# Side-chain replacements in a minibinder against SixA

The starting design was a helical minibinder of 67 residues, modelled against the phosphohistidine phosphatase SixA from unclassified Zetaproteobacteria. All structures and binding outcomes here were computed, and none was measured.

Target sequence: MHVYLVQHGEALSSEENPARPLSAKGEENVRRMGDFLYKHSRLVVPEVLHSGKERTAQTAAILAGCHNAFFVAAASGLKPADDPALWALRLEARSEDVMLVGHLPHLQRLAGLLLCNDEALPLIRFRNACVVCLERDEARAWHIKWMMTPELLPD

Starting design: SEEELEEVIRILREEFGFDEEDVEIVIKIFKALDEGNIEEVVEELEKFPSKKKKRVLYKIIREKLRQ

The binder met the target with its third and fourth helices. Its Ile38, Val42, Tyr58 and Ile61 covered a largely nonpolar patch around target Leu86 and Leu89. Salt bridges bordered this patch, linking binder Glu39 to target Arg90, and binder Lys51, Lys54 and Arg55 to the acidic region formed by target Asp83 and Glu119. Farther along helix 4, Arg62, Leu65 and Arg66 lay against a surface made of target Glu92, Asn117 and Arg140.

Each variant was built on and compared with the working design, meaning the best design up to that point.

## The charged rim and the face of helix 3

With p.Glu39Gln + p.Arg55Tyr + p.Leu65Tyr swapped in, predicted binding ended up much weaker. Neutral side chains replaced the charges that had paired with target Arg90, Asp83 and Glu119, and a bulky ring replaced the leucine beside target Glu92. The variant could not be placed reliably on the target, so its new contacts were unknown.

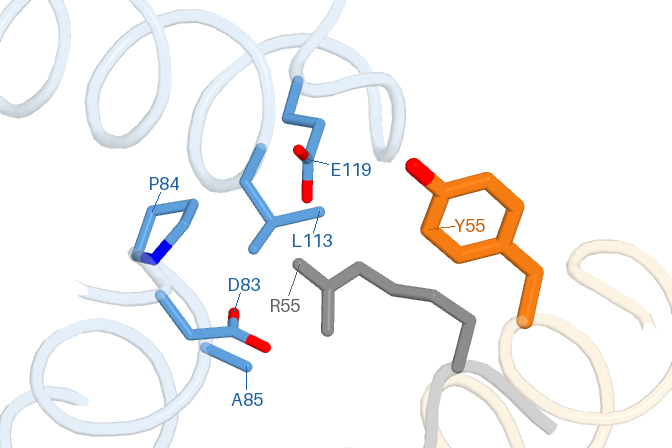
The p.Arg55Tyr replacement, with the old side chain gray, the new one orange, and target residues including Asp83 and Glu119 blue. Each close-up shows one of several predicted models, with close polar atoms joined by dashes; the text goes by what most predictions agree on, which may be fewer bonds.

In the model, p.Val42Tyr + p.Leu65Tyr appeared to leave the binder far worse at binding. Tyr42 reached target Asp83, Ala85 and Leu89 but gave up valine's contact with Arg90, while Tyr65 added a backbone hydrogen bond with target Arg140. Elsewhere, binder Glu46, Arg55 and Tyr58 each lost a partner, suggesting that the large rings made their contacts at the expense of the existing fit.

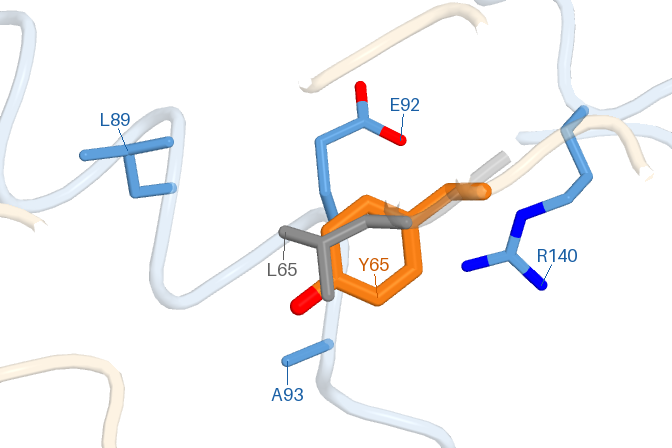
The p.Leu65Tyr replacement beside target Leu89, Glu92, Ala93 and Arg140.

When p.Glu39Arg + p.Val42Gln was modelled, the complex was strongly destabilized. Both original residues had touched target Arg90, and the valine had also rested on Leu86. No dependable arrangement emerged, although a positive charge near that arginine and an amide near that leucine were both plausible liabilities.

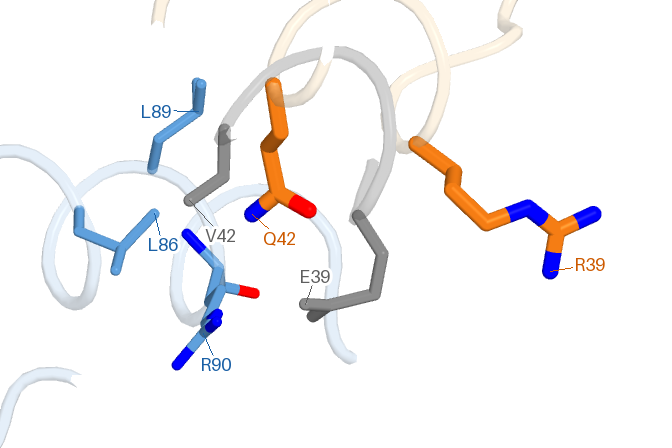
The p.Glu39Arg + p.Val42Gln replacements with target Leu86, Leu89 and Arg90.

According to the structural model, p.Val42Gln + p.Leu45Trp sharply decreased binding. Binder Leu45 had only grazed target Leu89. Tryptophan offered more reach, but it arrived with a polar replacement for the nonpolar Val42, and the binder's position was too uncertain to show what either did.

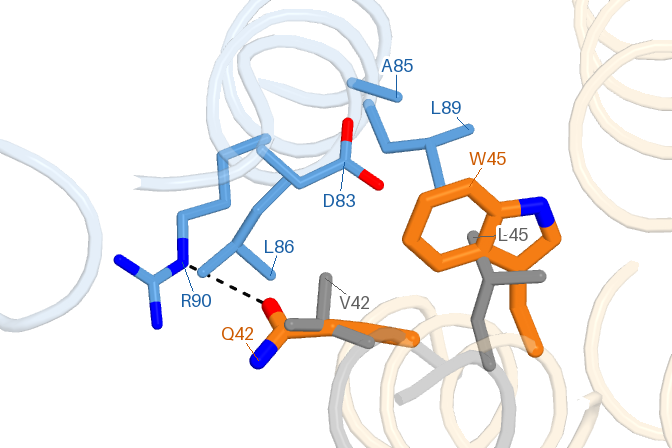
The p.Val42Gln + p.Leu45Trp replacements near target Ala85, Leu86, Leu89 and Arg90.

Once p.Arg55Met + p.Leu65Val was introduced, the binder was predicted to hold the target much more loosely. Methionine could not keep arginine's salt bridges to target Asp83 and Glu119, and binder Lys51 lost its own bridge to Glu119. Val65 still touched target Glu92, though valine is shorter than leucine and less suited to a helix. Either replacement could have been costly.

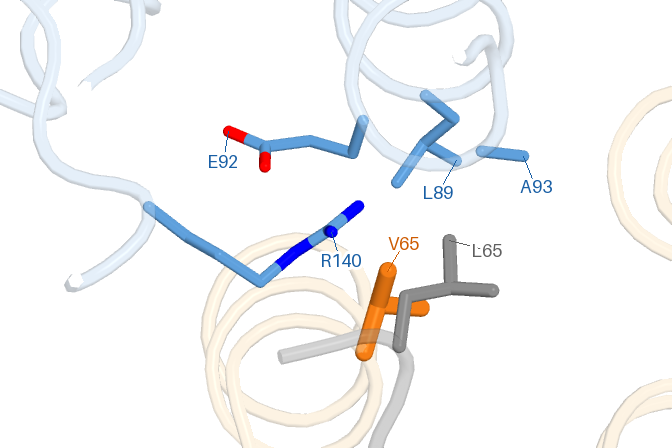
The p.Leu65Val replacement with target Leu89, Glu92, Ala93 and Arg140.

As a variant of the working design, p.Glu39Tyr + p.Lys54Ile + p.Arg62Leu was a far weaker binder in the model. Tyr39 found no lasting partner, Ile54 merely rested against target Asp83, and Leu62 kept target Glu92 but lost Asn117. Binder Leu45 gained contact with target Leu86, which apparently could not offset the missing salt bridges and hydrogen bond.

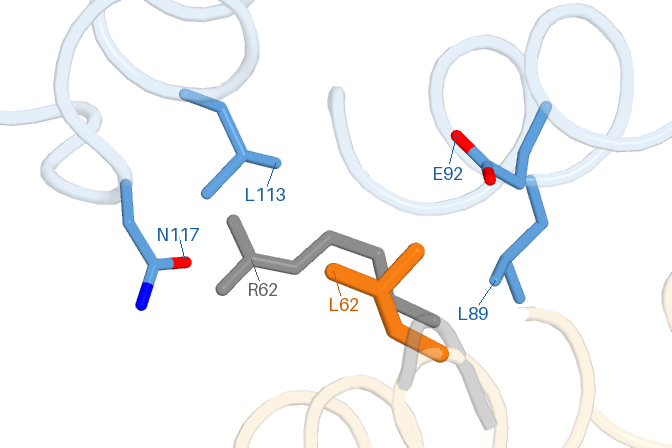
The p.Arg62Leu replacement among target Leu89, Glu92, Leu113 and Asn117.

## The nonpolar patch and its surroundings

Swapping in p.Ile38Phe + p.Val42Thr + p.Lys59Met gave a much weaker predicted binder. Phe38 touched target Arg90 in place of Leu89, and Thr42 touched Ala85 in place of Arg90. Met59 lost lysine's faint contact with target Asn117. Poorer cover of Leu89, or a hydroxyl on the nonpolar patch, may have contributed.

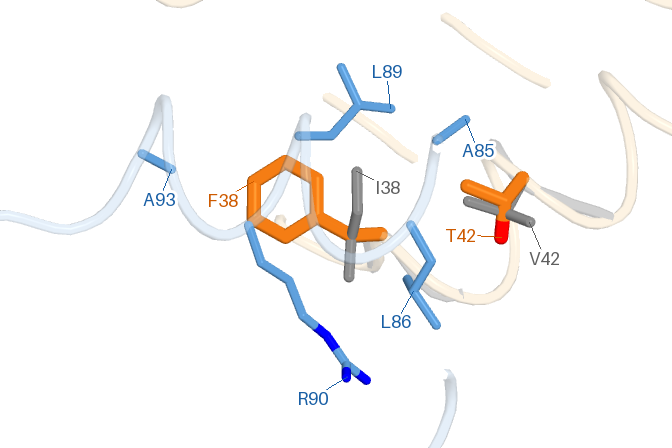
The p.Ile38Phe + p.Val42Thr replacements near target Leu86, Leu89, Arg90 and Ala93, with the old binder superimposed on the new pose.

In the model, p.Leu45Phe + p.Lys59Asn appeared to leave the binder better at binding. Where leucine had scarcely reached target Leu89, Phe45 spread across Ala85, Leu86 and Leu89, a good chemical match for a flat nonpolar ring. Asn59 turned a marginal contact with target Asn117 into a hydrogen bond. The gain could not be assigned to either replacement alone.

Binder Lys51 and Arg55 lost their salt bridges, which suggested that those were dispensable in this setting. Both replacements were carried into the new working design.

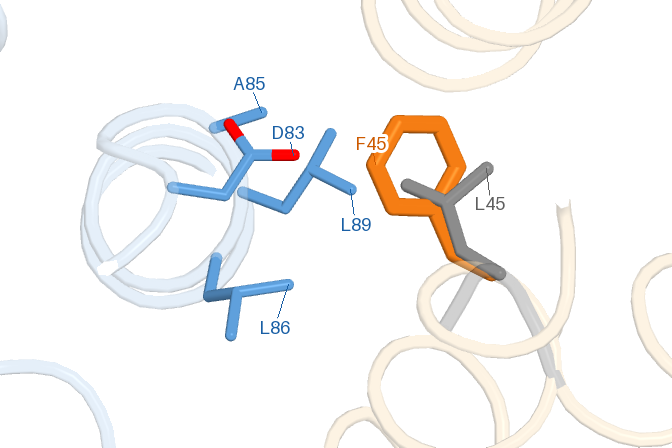
The p.Leu45Phe replacement with target Asp83, Ala85, Leu86 and Leu89.

When p.Glu39Leu + p.Leu65Lys was modelled on that design, the complex was greatly destabilized. Leu39 removed the charge that had paired with target Arg90. Lys65 might in principle have paired with target Glu92, which leucine had touched, but there was no trustworthy structure in which to check.

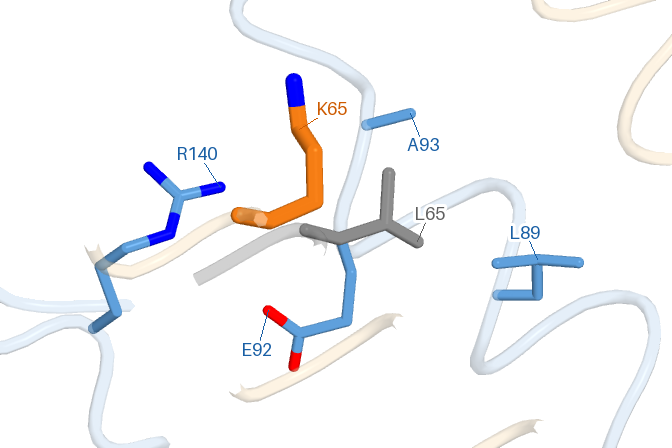
The p.Leu65Lys replacement near target Leu89, Glu92, Ala93 and Arg140.

According to the structural model, p.Glu46Ser + p.Pro49Lys + p.Glu63Asp increased binding. Glu46 had lain against target Leu86, whereas serine only brushed it. Neither loop position 49 nor helix position 63 held a steady target contact before or after. Binder Arg66 gained packing against target Glu92, and Arg62 recovered contacts with Glu92 and Asn117 that it had made in the starting design.

Removing a carboxylate from beside a leucine may have helped, as may reducing negative charge near the target's acidic residues, but the direct contacts did not explain the gain. All three replacements joined the working design.

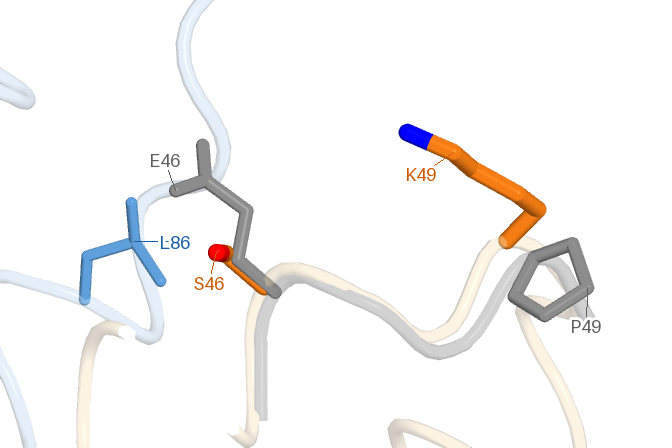
The p.Glu46Ser + p.Pro49Lys replacements with target Leu86.

## The face of helix 4

With p.Tyr58Leu + p.Leu65Ala in place, the binder was expected to bind far more loosely. Leu58 kept tyrosine's contacts with target Ala85, Leu89 and Leu113 but missed Ala88, while Ala65 still touched target Glu92. Binder Arg66 lost its salt bridge to Glu92 as Arg62 gained one, along with hydrogen bonds to the target backbone. These new polar links seemingly did not make up for the smaller side chains.

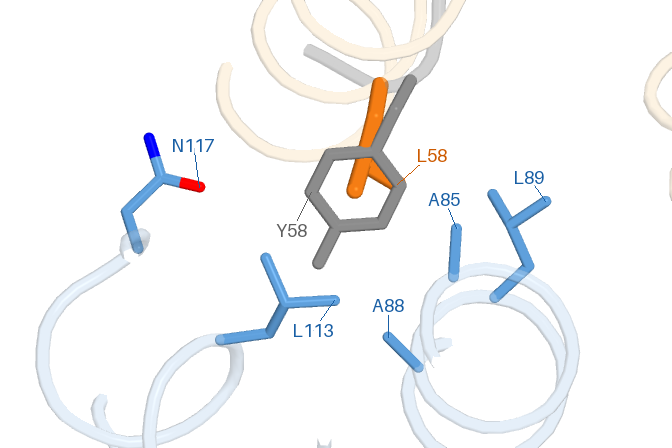
The p.Tyr58Leu replacement among target Ala85, Ala88, Leu89 and Leu113.

Relative to the working design, p.Tyr58His + p.Arg62Phe was computed to be a much weaker binder. His58 also fell short of target Ala88, and Phe62 stayed against target Glu92 without arginine's hydrogen bond to Asn117. The repeated loss of Ala88 suggested that tyrosine's length mattered, though Tyr58 was never replaced alone.

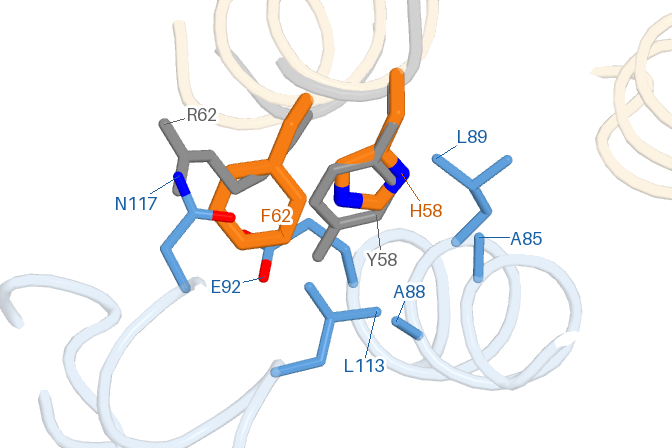
The p.Tyr58His + p.Arg62Phe replacements with target Ala88, Leu89, Glu92 and Asn117.

## The target surface from Asp83 to Ala93

After p.Glu39Lys + p.Phe45Met was swapped in, predicted binding ended up far weaker. Lys39 lost the salt bridge to target Arg90 and found no substitute. Met45 only skimmed target Leu86 and Leu89, so its flexible chain seemed to fill the space less well than the ring had.

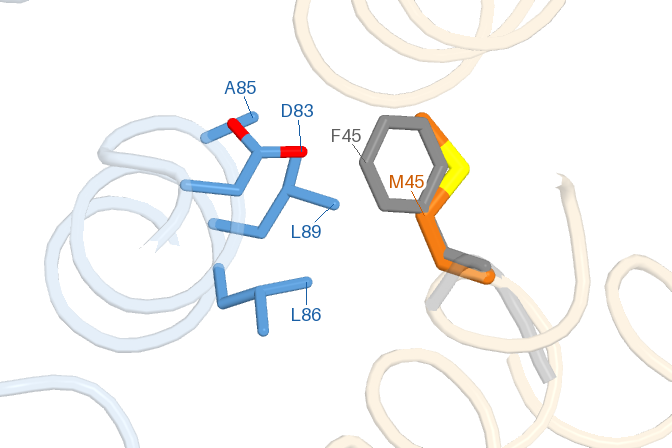
The p.Phe45Met replacement near target Ala85, Leu86 and Leu89.

In the model, p.Phe45Gln + p.Lys54Arg + p.Arg66Ala appeared to leave the binder much worse at binding. Arg54 preserved the salt bridge to target Asp83. However, polar Gln45 made only glancing contact with the nonpolar patch, and Ala66 lost target Glu92 and hardly reached Arg140, making those two the likelier causes.

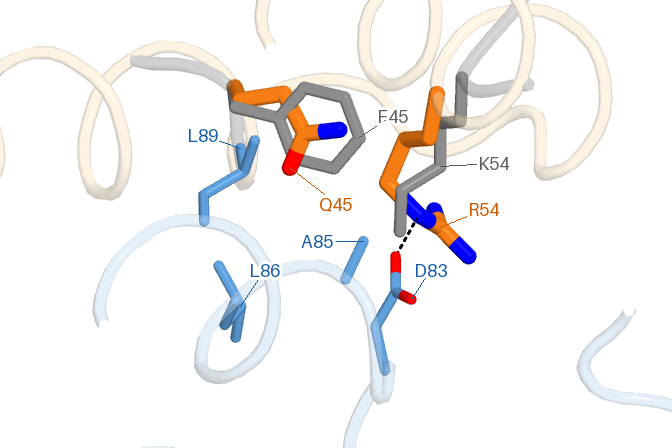
The p.Phe45Gln + p.Lys54Arg replacements with target Asp83, Ala85, Leu86 and Leu89.

When p.Ile38Met + p.Ser46Leu + p.Arg62Leu was modelled, the complex was severely destabilized. Met38 kept target Ala93 but lost Leu89 and Arg90, and the salt bridge from neighbouring Glu39 disappeared. Leu62 could not hydrogen-bond to target Asn117. Closer packing of Leu46 against target Leu86 was apparently too little compensation.

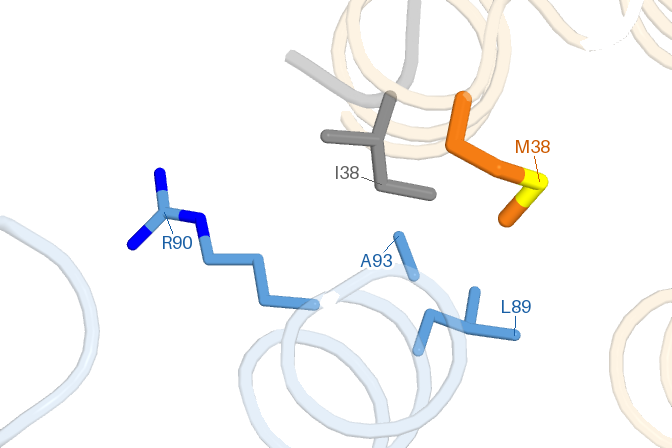
The p.Ile38Met replacement beside target Leu89, Arg90 and Ala93.

According to the structural model, p.Glu39Trp + p.Ser46Tyr + p.Lys54His greatly decreased binding. Trp39 lay against target Arg90 and His54 hydrogen-bonded to target Asp83, each in place of a salt bridge. Tyr46 settled on target Leu86, but binder Phe45 lost that contact, and Ile38 and Val42 also lost packing. Bulk at the edge may have disturbed the central fit.

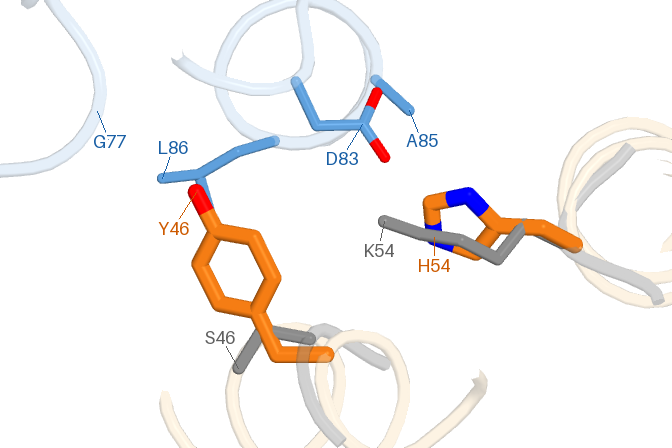
The p.Ser46Tyr + p.Lys54His replacements with target Gly77, Asp83, Ala85 and Leu86.

## The whole interface

The best design overall carried p.Leu45Phe + p.Glu46Ser + p.Pro49Lys + p.Lys59Asn + p.Glu63Asp. Its interface was modelled with confidence, and it was predicted to bind far better than the starting design.

Final design: SEEELEEVIRILREEFGFDEEDVEIVIKIFKALDEGNIEEVVEEFSKFKSKKKKRVLYNIIRDKLRQ

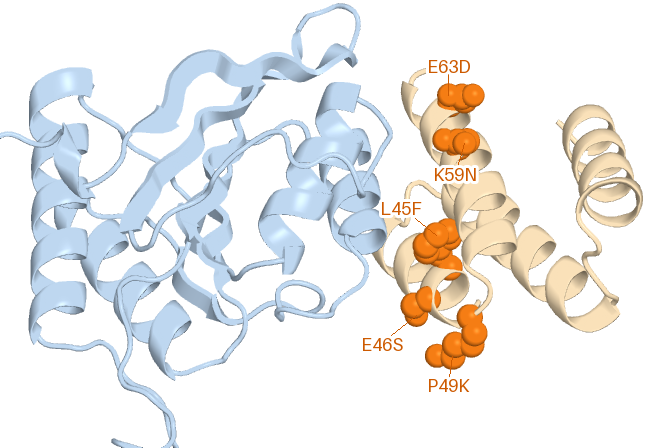
The final complex, with the target pale blue, the binder pale orange and the side chains that differ from the start as orange spheres.

Because every variant combined replacements, the preferences of single positions remained inferences. The predictions favored close nonpolar cover of the target helix around Leu86 and Leu89, supplied by aromatic rings at binder Phe45 and Tyr58 and branched aliphatic side chains at Ile38, Val42 and Ile61, with Leu65 at the edge.

Around that core, they favored matched polar partners: an acid at binder position 39 for target Arg90, a base at 54 for target Asp83, Asn59 and Arg62 for target Asn117, and Arg66 for target Glu92 and Arg140. A small serine suited binder position 46. The changes to avoid, by these predictions, were removing the acid at 39, making 42 polar or bulky, shrinking the side chains at 45 and 58, and trading the charges at 54, 62 or 66 for nonpolar groups.